# Side-chain swaps in a minibinder against a Bacillus aquiflavi DUF1934 protein

The target is a DUF1934 domain-containing protein from Bacillus aquiflavi, possibly just one domain of it. Its site consists of strands and adjoining loops that mix hydrophobic, aromatic and polar residues.

Target sequence: MSNRSAEQMPVKIKIKTTIWNEEGKNTAEFITFGKYIKKENTAFLQYDEVQEQGKINTIVKLSNNKLFIMRSGAVKMKLLFRQDKQLSGLYDTPYGKLTMTTLTKRLDYFHDMQKSVGNIELLYDLNVQGSRAGTYHLLITYTEVLK

Starting binder, a helical chain of 85 residues: MSGLSKEEIKEFLEDMDKYYPYYEEKIKNMSDEEIKKLFEKILKNEDDVSPNFKMAIKIVLNFDGGHYRYQFQLLLKVVKKMASE

Every structure here is a prediction, and every verdict on binding comes from calculation rather than measurement. Each design applies its swaps to the template, the best binder so far.

## K44I

Computed binding holds level with K44I. Lys44, on binder helix 2, forms a salt bridge with target Glu52, whereas isoleucine only grazes that residue. The charge pair appears dispensable, and the template stays.

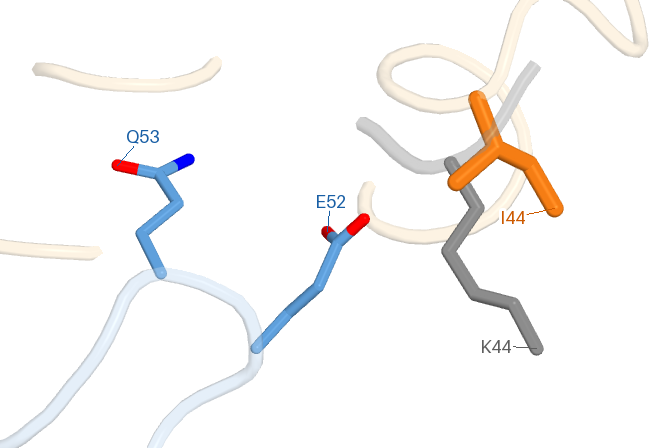
K44I with target Glu52 and Gln53, showing the old side chain in gray, the new in orange and the target's residues in blue. Each close-up shows one of several predicted models, with close polar atoms joined by dashes; the discussion ignores those that don't recur across predictions.

## L4G and H67L

Together, L4G and H67L send computed binding down. Binder Leu4 rests on target Tyr95 and shares a backbone hydrogen bond with it, while glycine hardly reaches it. In the binder's loop, Leu67 covers the same strand residues as histidine but cannot hydrogen-bond to target Asn26 or the Thr17 backbone. Either loss could be responsible.

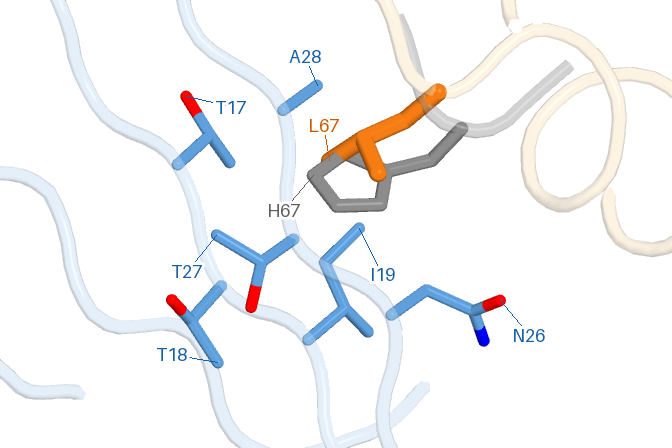
H67L with target Thr17, Ile19, Asn26 and Ala28.

## L4I and L74I

Computed binding goes down with L4I and L74I. In the template, these leucines meet target Tyr95 and Ala133, respectively. Isoleucine branches closer to the backbone and may fit differently, but the complex is too uncertain for its contacts to be read.

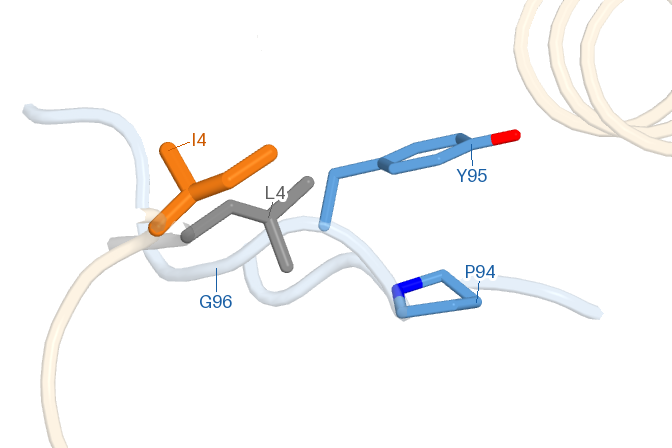
L4I with target Pro94, Tyr95 and Gly96.

## K44T

K44T leaves computed binding about where it was. Threonine gives up the salt bridge to target Glu52 and only brushes Gln53, again suggesting that the bridge adds little.

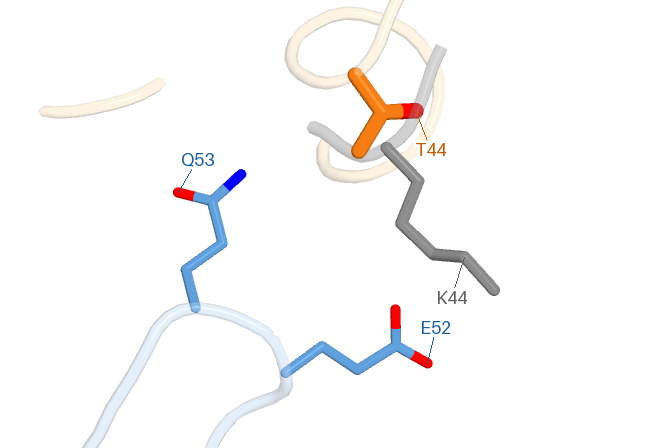
K44T with target Glu52 and Gln53.

## L4K

With L4K, computed binding hardly moves. Lysine loses the backbone bond to target Tyr95 but lies against Pro94 and Tyr95 and bonds to the Pro94 backbone. Its long carbon chain may stand in for leucine.

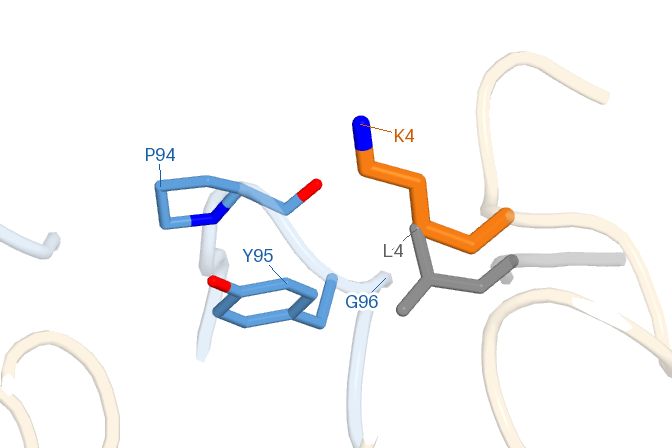
L4K with target Pro94, Tyr95 and Gly96.

## F12Y and E40D

This design pairs F12Y with E40D, and computed binding is essentially unchanged. The ring at position 12, on binder helix 1, still meets target Tyr95, and Asp40 still puts a negative charge beside target Glu52. The starting binder remains the template.

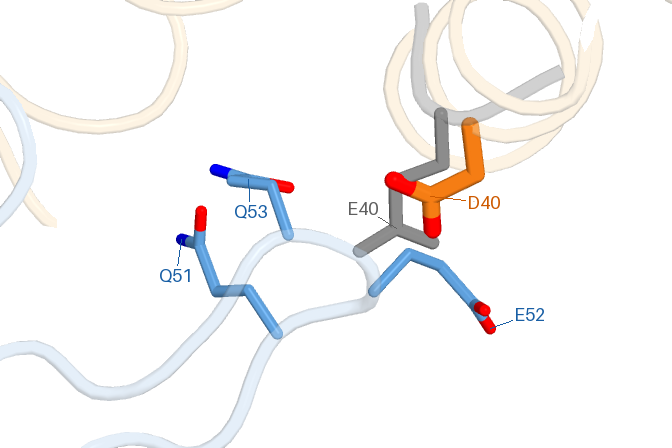
E40D with target Gln51, Glu52 and Gln53.

## H67W and Y70S

H67W with Y70S brings computed binding down. Tryptophan keeps histidine's packing but neither of its hydrogen bonds. On binder helix 4, serine is too small to replace tyrosine's cover of target Ile19 and Asn21. Both swaps may contribute.

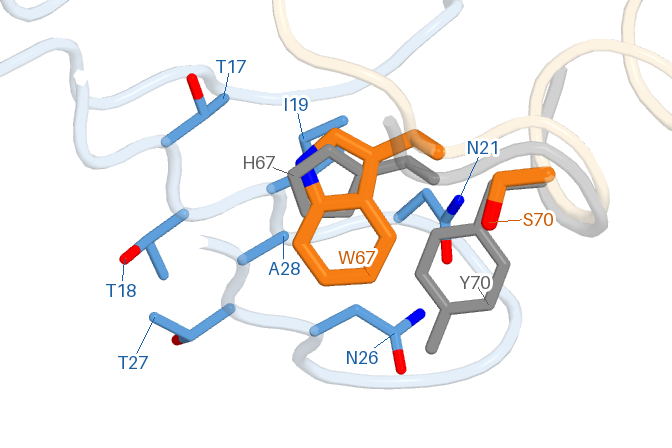
H67W and Y70S with target Thr17, Ile19, Asn21 and Asn26.

## K58D and Y70Q

Computed binding goes up sharply with K58D and Y70Q. Lys58, on binder helix 3, has no lasting target contact, whereas aspartate touches and hydrogen-bonds to target Tyr95. Gln70 retains tyrosine's packing on target Ile19 and Asn21 and adds hydrogen bonds to the Ile19 and Gly24 backbones.

An amide both donates and accepts hydrogen bonds, which probably suits exposed strand backbone. Binder Asp32 also gains a bond to target Asn26. Neither swap can be credited alone, and both enter the template.

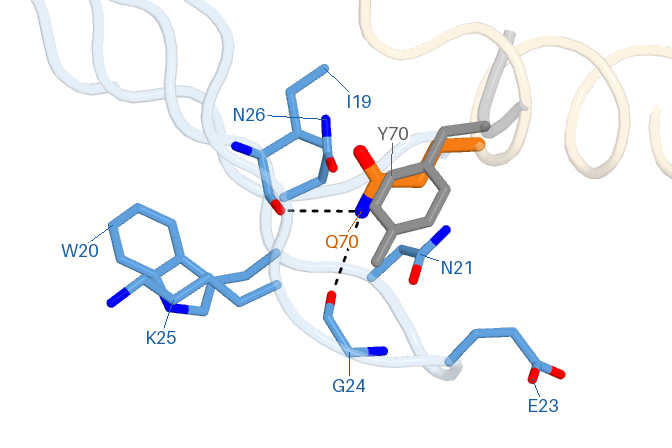
Y70Q with target Ile19, Asn21 and Gly24.

## D64P

D64P drives computed binding far down. Asp64, in a binder loop, only skims target Arg71, while proline presses against Arg71 and Met77. Elsewhere, binder Gln70 loses its bond to target Ile19, and binder Asp32 its bond to Asn26. Proline may reshape the loop, but the contacts do not settle the cause.

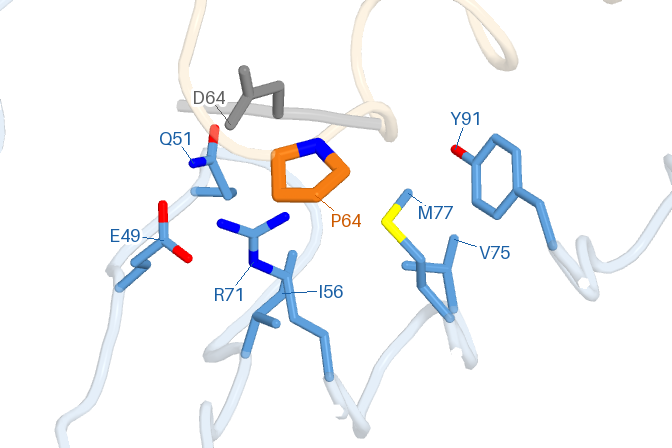
D64P with target Arg71, Met77 and Tyr91.

## N62G

Computed binding goes up with N62G. Asn62, on binder helix 3, leans on target Val75, while glycine makes only glancing contacts there. Binder Ile59 now packs against target Tyr91 and Thr93, so removing the side chain may let the helix seat better. The swap joins the template.

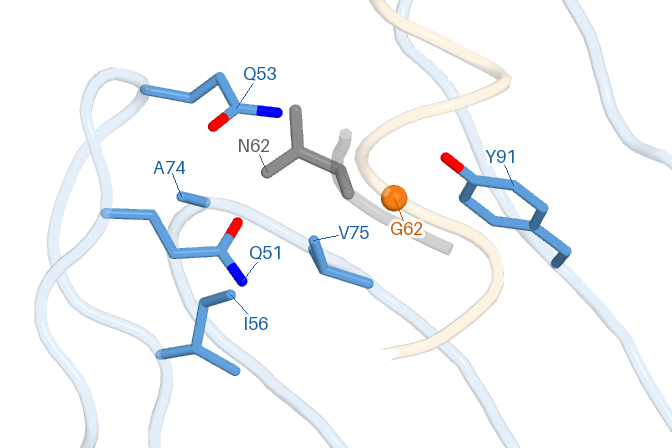
N62G with target Gln53, Val75 and Tyr91.

## L38F and Q70N

With L38F and Q70N, computed binding goes down steeply. Position 38, on binder helix 2, has no persistent target contact in either form. Asn70, one carbon shorter than glutamine, loses the hydrogen bonds to target Ile19, Asn21 and Gly24. Insufficient reach is a plausible cause, though phenylalanine could also disturb the binder's fold.

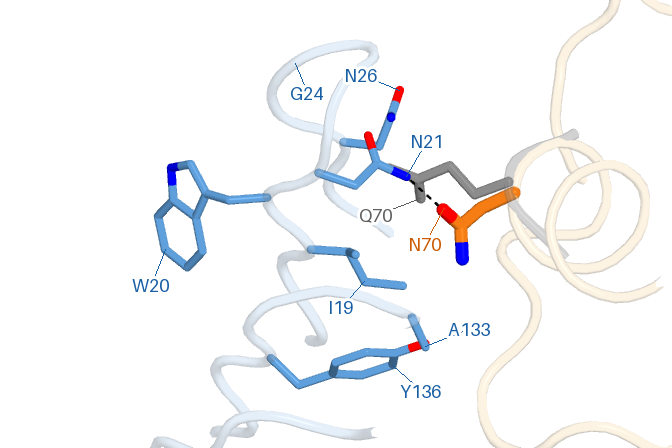
Q70N with target Ile19, Asn21 and Gly24.

## S2D and D32N

S2D plus D32N takes computed binding down. The swapped residues' contacts do not explain it, since position 2 keeps its backbone bond to target Lys97 and position 32 its bond to Asn26. Binder His67 and Gln70 each lose a bond to target backbone, so the effect may be indirect.

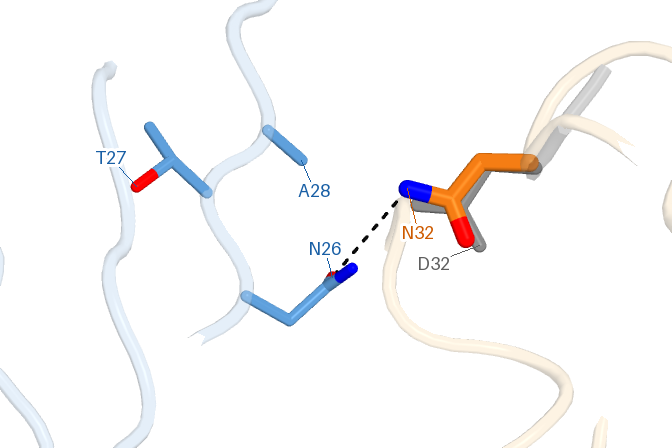
D32N with target Asn26, Thr27 and Ala28.

## Y19E

Computed binding goes far down with Y19E. Neither residue at this spot on binder helix 1 holds a target contact, yet binder Asp32 and His67 lose bonds to target Asn26. Trading an aromatic ring for a charge may upset the packing of the binder's own helices.

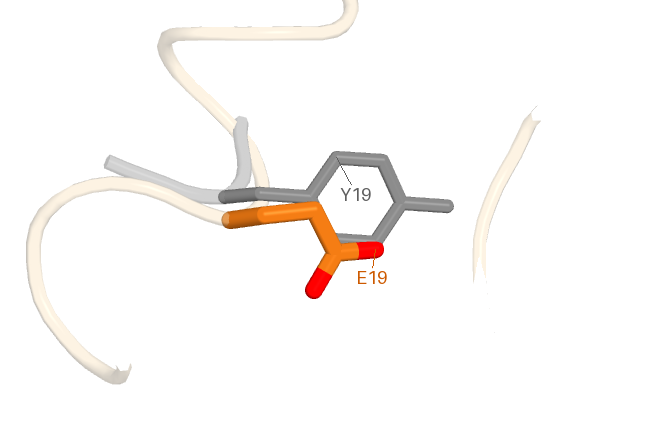
Y19E, with no target residue near enough to draw.

## M1L and D64P

Combining M1L and D64P sends computed binding sharply down. Binder Met1 lies on target Gly96 and Leu98; leucine keeps Leu98 and adds a backbone bond to Tyr95. Pro64 replaces aspartate's faint contacts with packing on target Met77, while binder Gln70 loses its packing on Ile19 and Asn21. The swaps' shares are unclear.

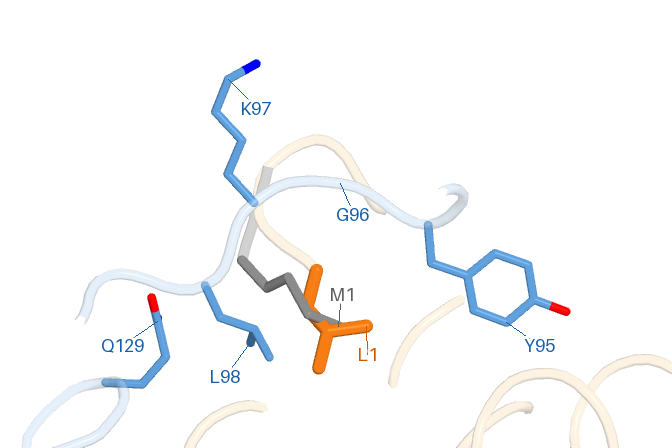
M1L with target Tyr95, Gly96 and Leu98.

## L4I and Q70R

Computed binding goes down a long way with L4I and Q70R. In the template, Leu4 only grazes target Tyr95, while Gln70 bonds to the target's strands. Arginine is longer, charged and lacks glutamine's acceptor oxygen, but no reliable model of the complex emerges to test that explanation.

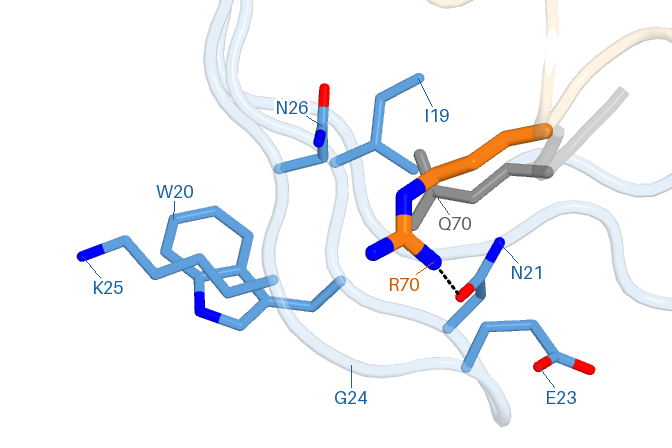
Q70R with target Ile19, Asn21 and Gly24.

## M55I and V78L

M55I and V78L together push computed binding far down. Ile55, on binder helix 3, keeps methionine's contact with target Tyr95 and adds Pro94. Leu78, on helix 4, keeps valine's contact with target Val128 but loses Gln129. The binder's N-terminus also loses contacts with target Lys97 and Leu98, suggesting that the new shapes shift the fit.

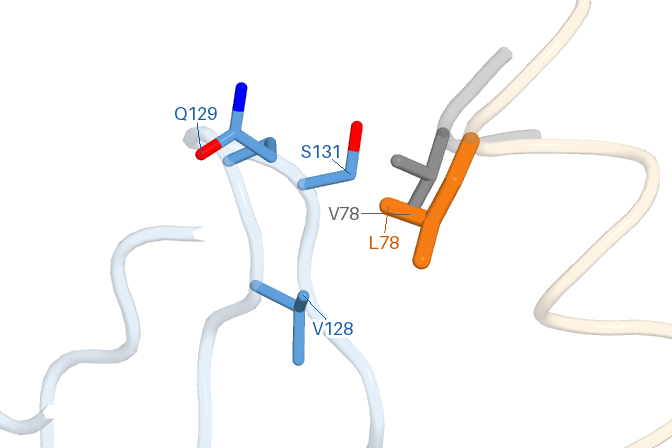
V78L with target Val128, Gln129 and Ser131.

## D32N and D64P

Computed binding stays about level with D32N and D64P, and the template is kept. Asn32 loses aspartate's bond to target Asn26, while Pro64, unlike aspartate, nestles against target Met77, Met100 and Leu126. This hydrophobic contact, broader than in the other proline designs, may offset binder Gln70's lost bond to target Ile19.

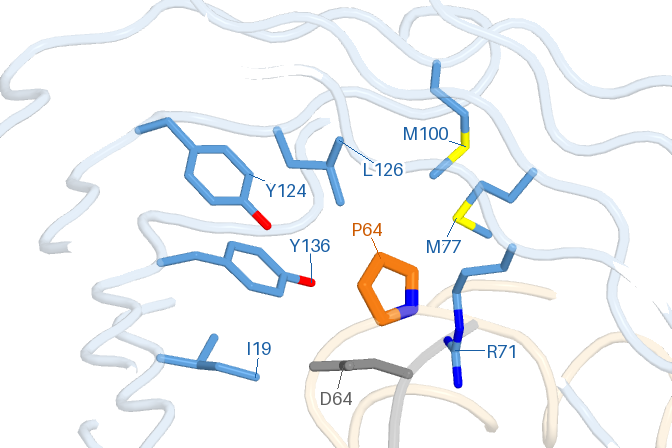
D64P with target Met77, Met100 and Leu126.

## K58D, N62G and Y70Q together

The best design carries K58D, N62G and Y70Q. Its computed binding is far above that of the starting binder, and its interface is confidently predicted.

Final sequence: MSGLSKEEIKEFLEDMDKYYPYYEEKIKNMSDEEIKKLFEKILKNEDDVSPNFKMAIDIVLGFDGGHYRQQFQLLLKVVKKMASE

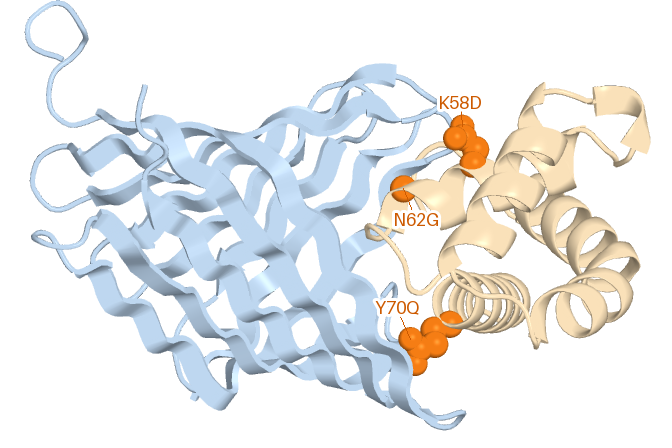
The final complex, with the target pale blue, the binder pale orange and the side chains changed by K58D, N62G and Y70Q as orange spheres.

## What this target wants from a binder

The predictions favor hydrogen-bonding side chains along the target strands from Thr17 to Ala28: histidine at binder position 67 and glutamine at 70. Around target Tyr91 and Tyr95, they favor binder Met55 and Ile59 for packing, Asp58 for a hydrogen bond and glycine at 62, probably for room. The support for Asp58 and Gln70 comes mainly from their joint swap. Binder Phe63, Leu74 and Val78 supply hydrophobic contact across target Leu98, Val128 and Ala133, while binder position 44 tolerates losing its charge.

The predictions argue against glutamate in place of binder Tyr19, even though it lies off the interface, and against proline at 64, which at best breaks even. Replacing His67 or Gln70 and reshaping the hydrophobic residues at 55, 74 and 78 also look unfavorable, though that evidence comes only from paired swaps.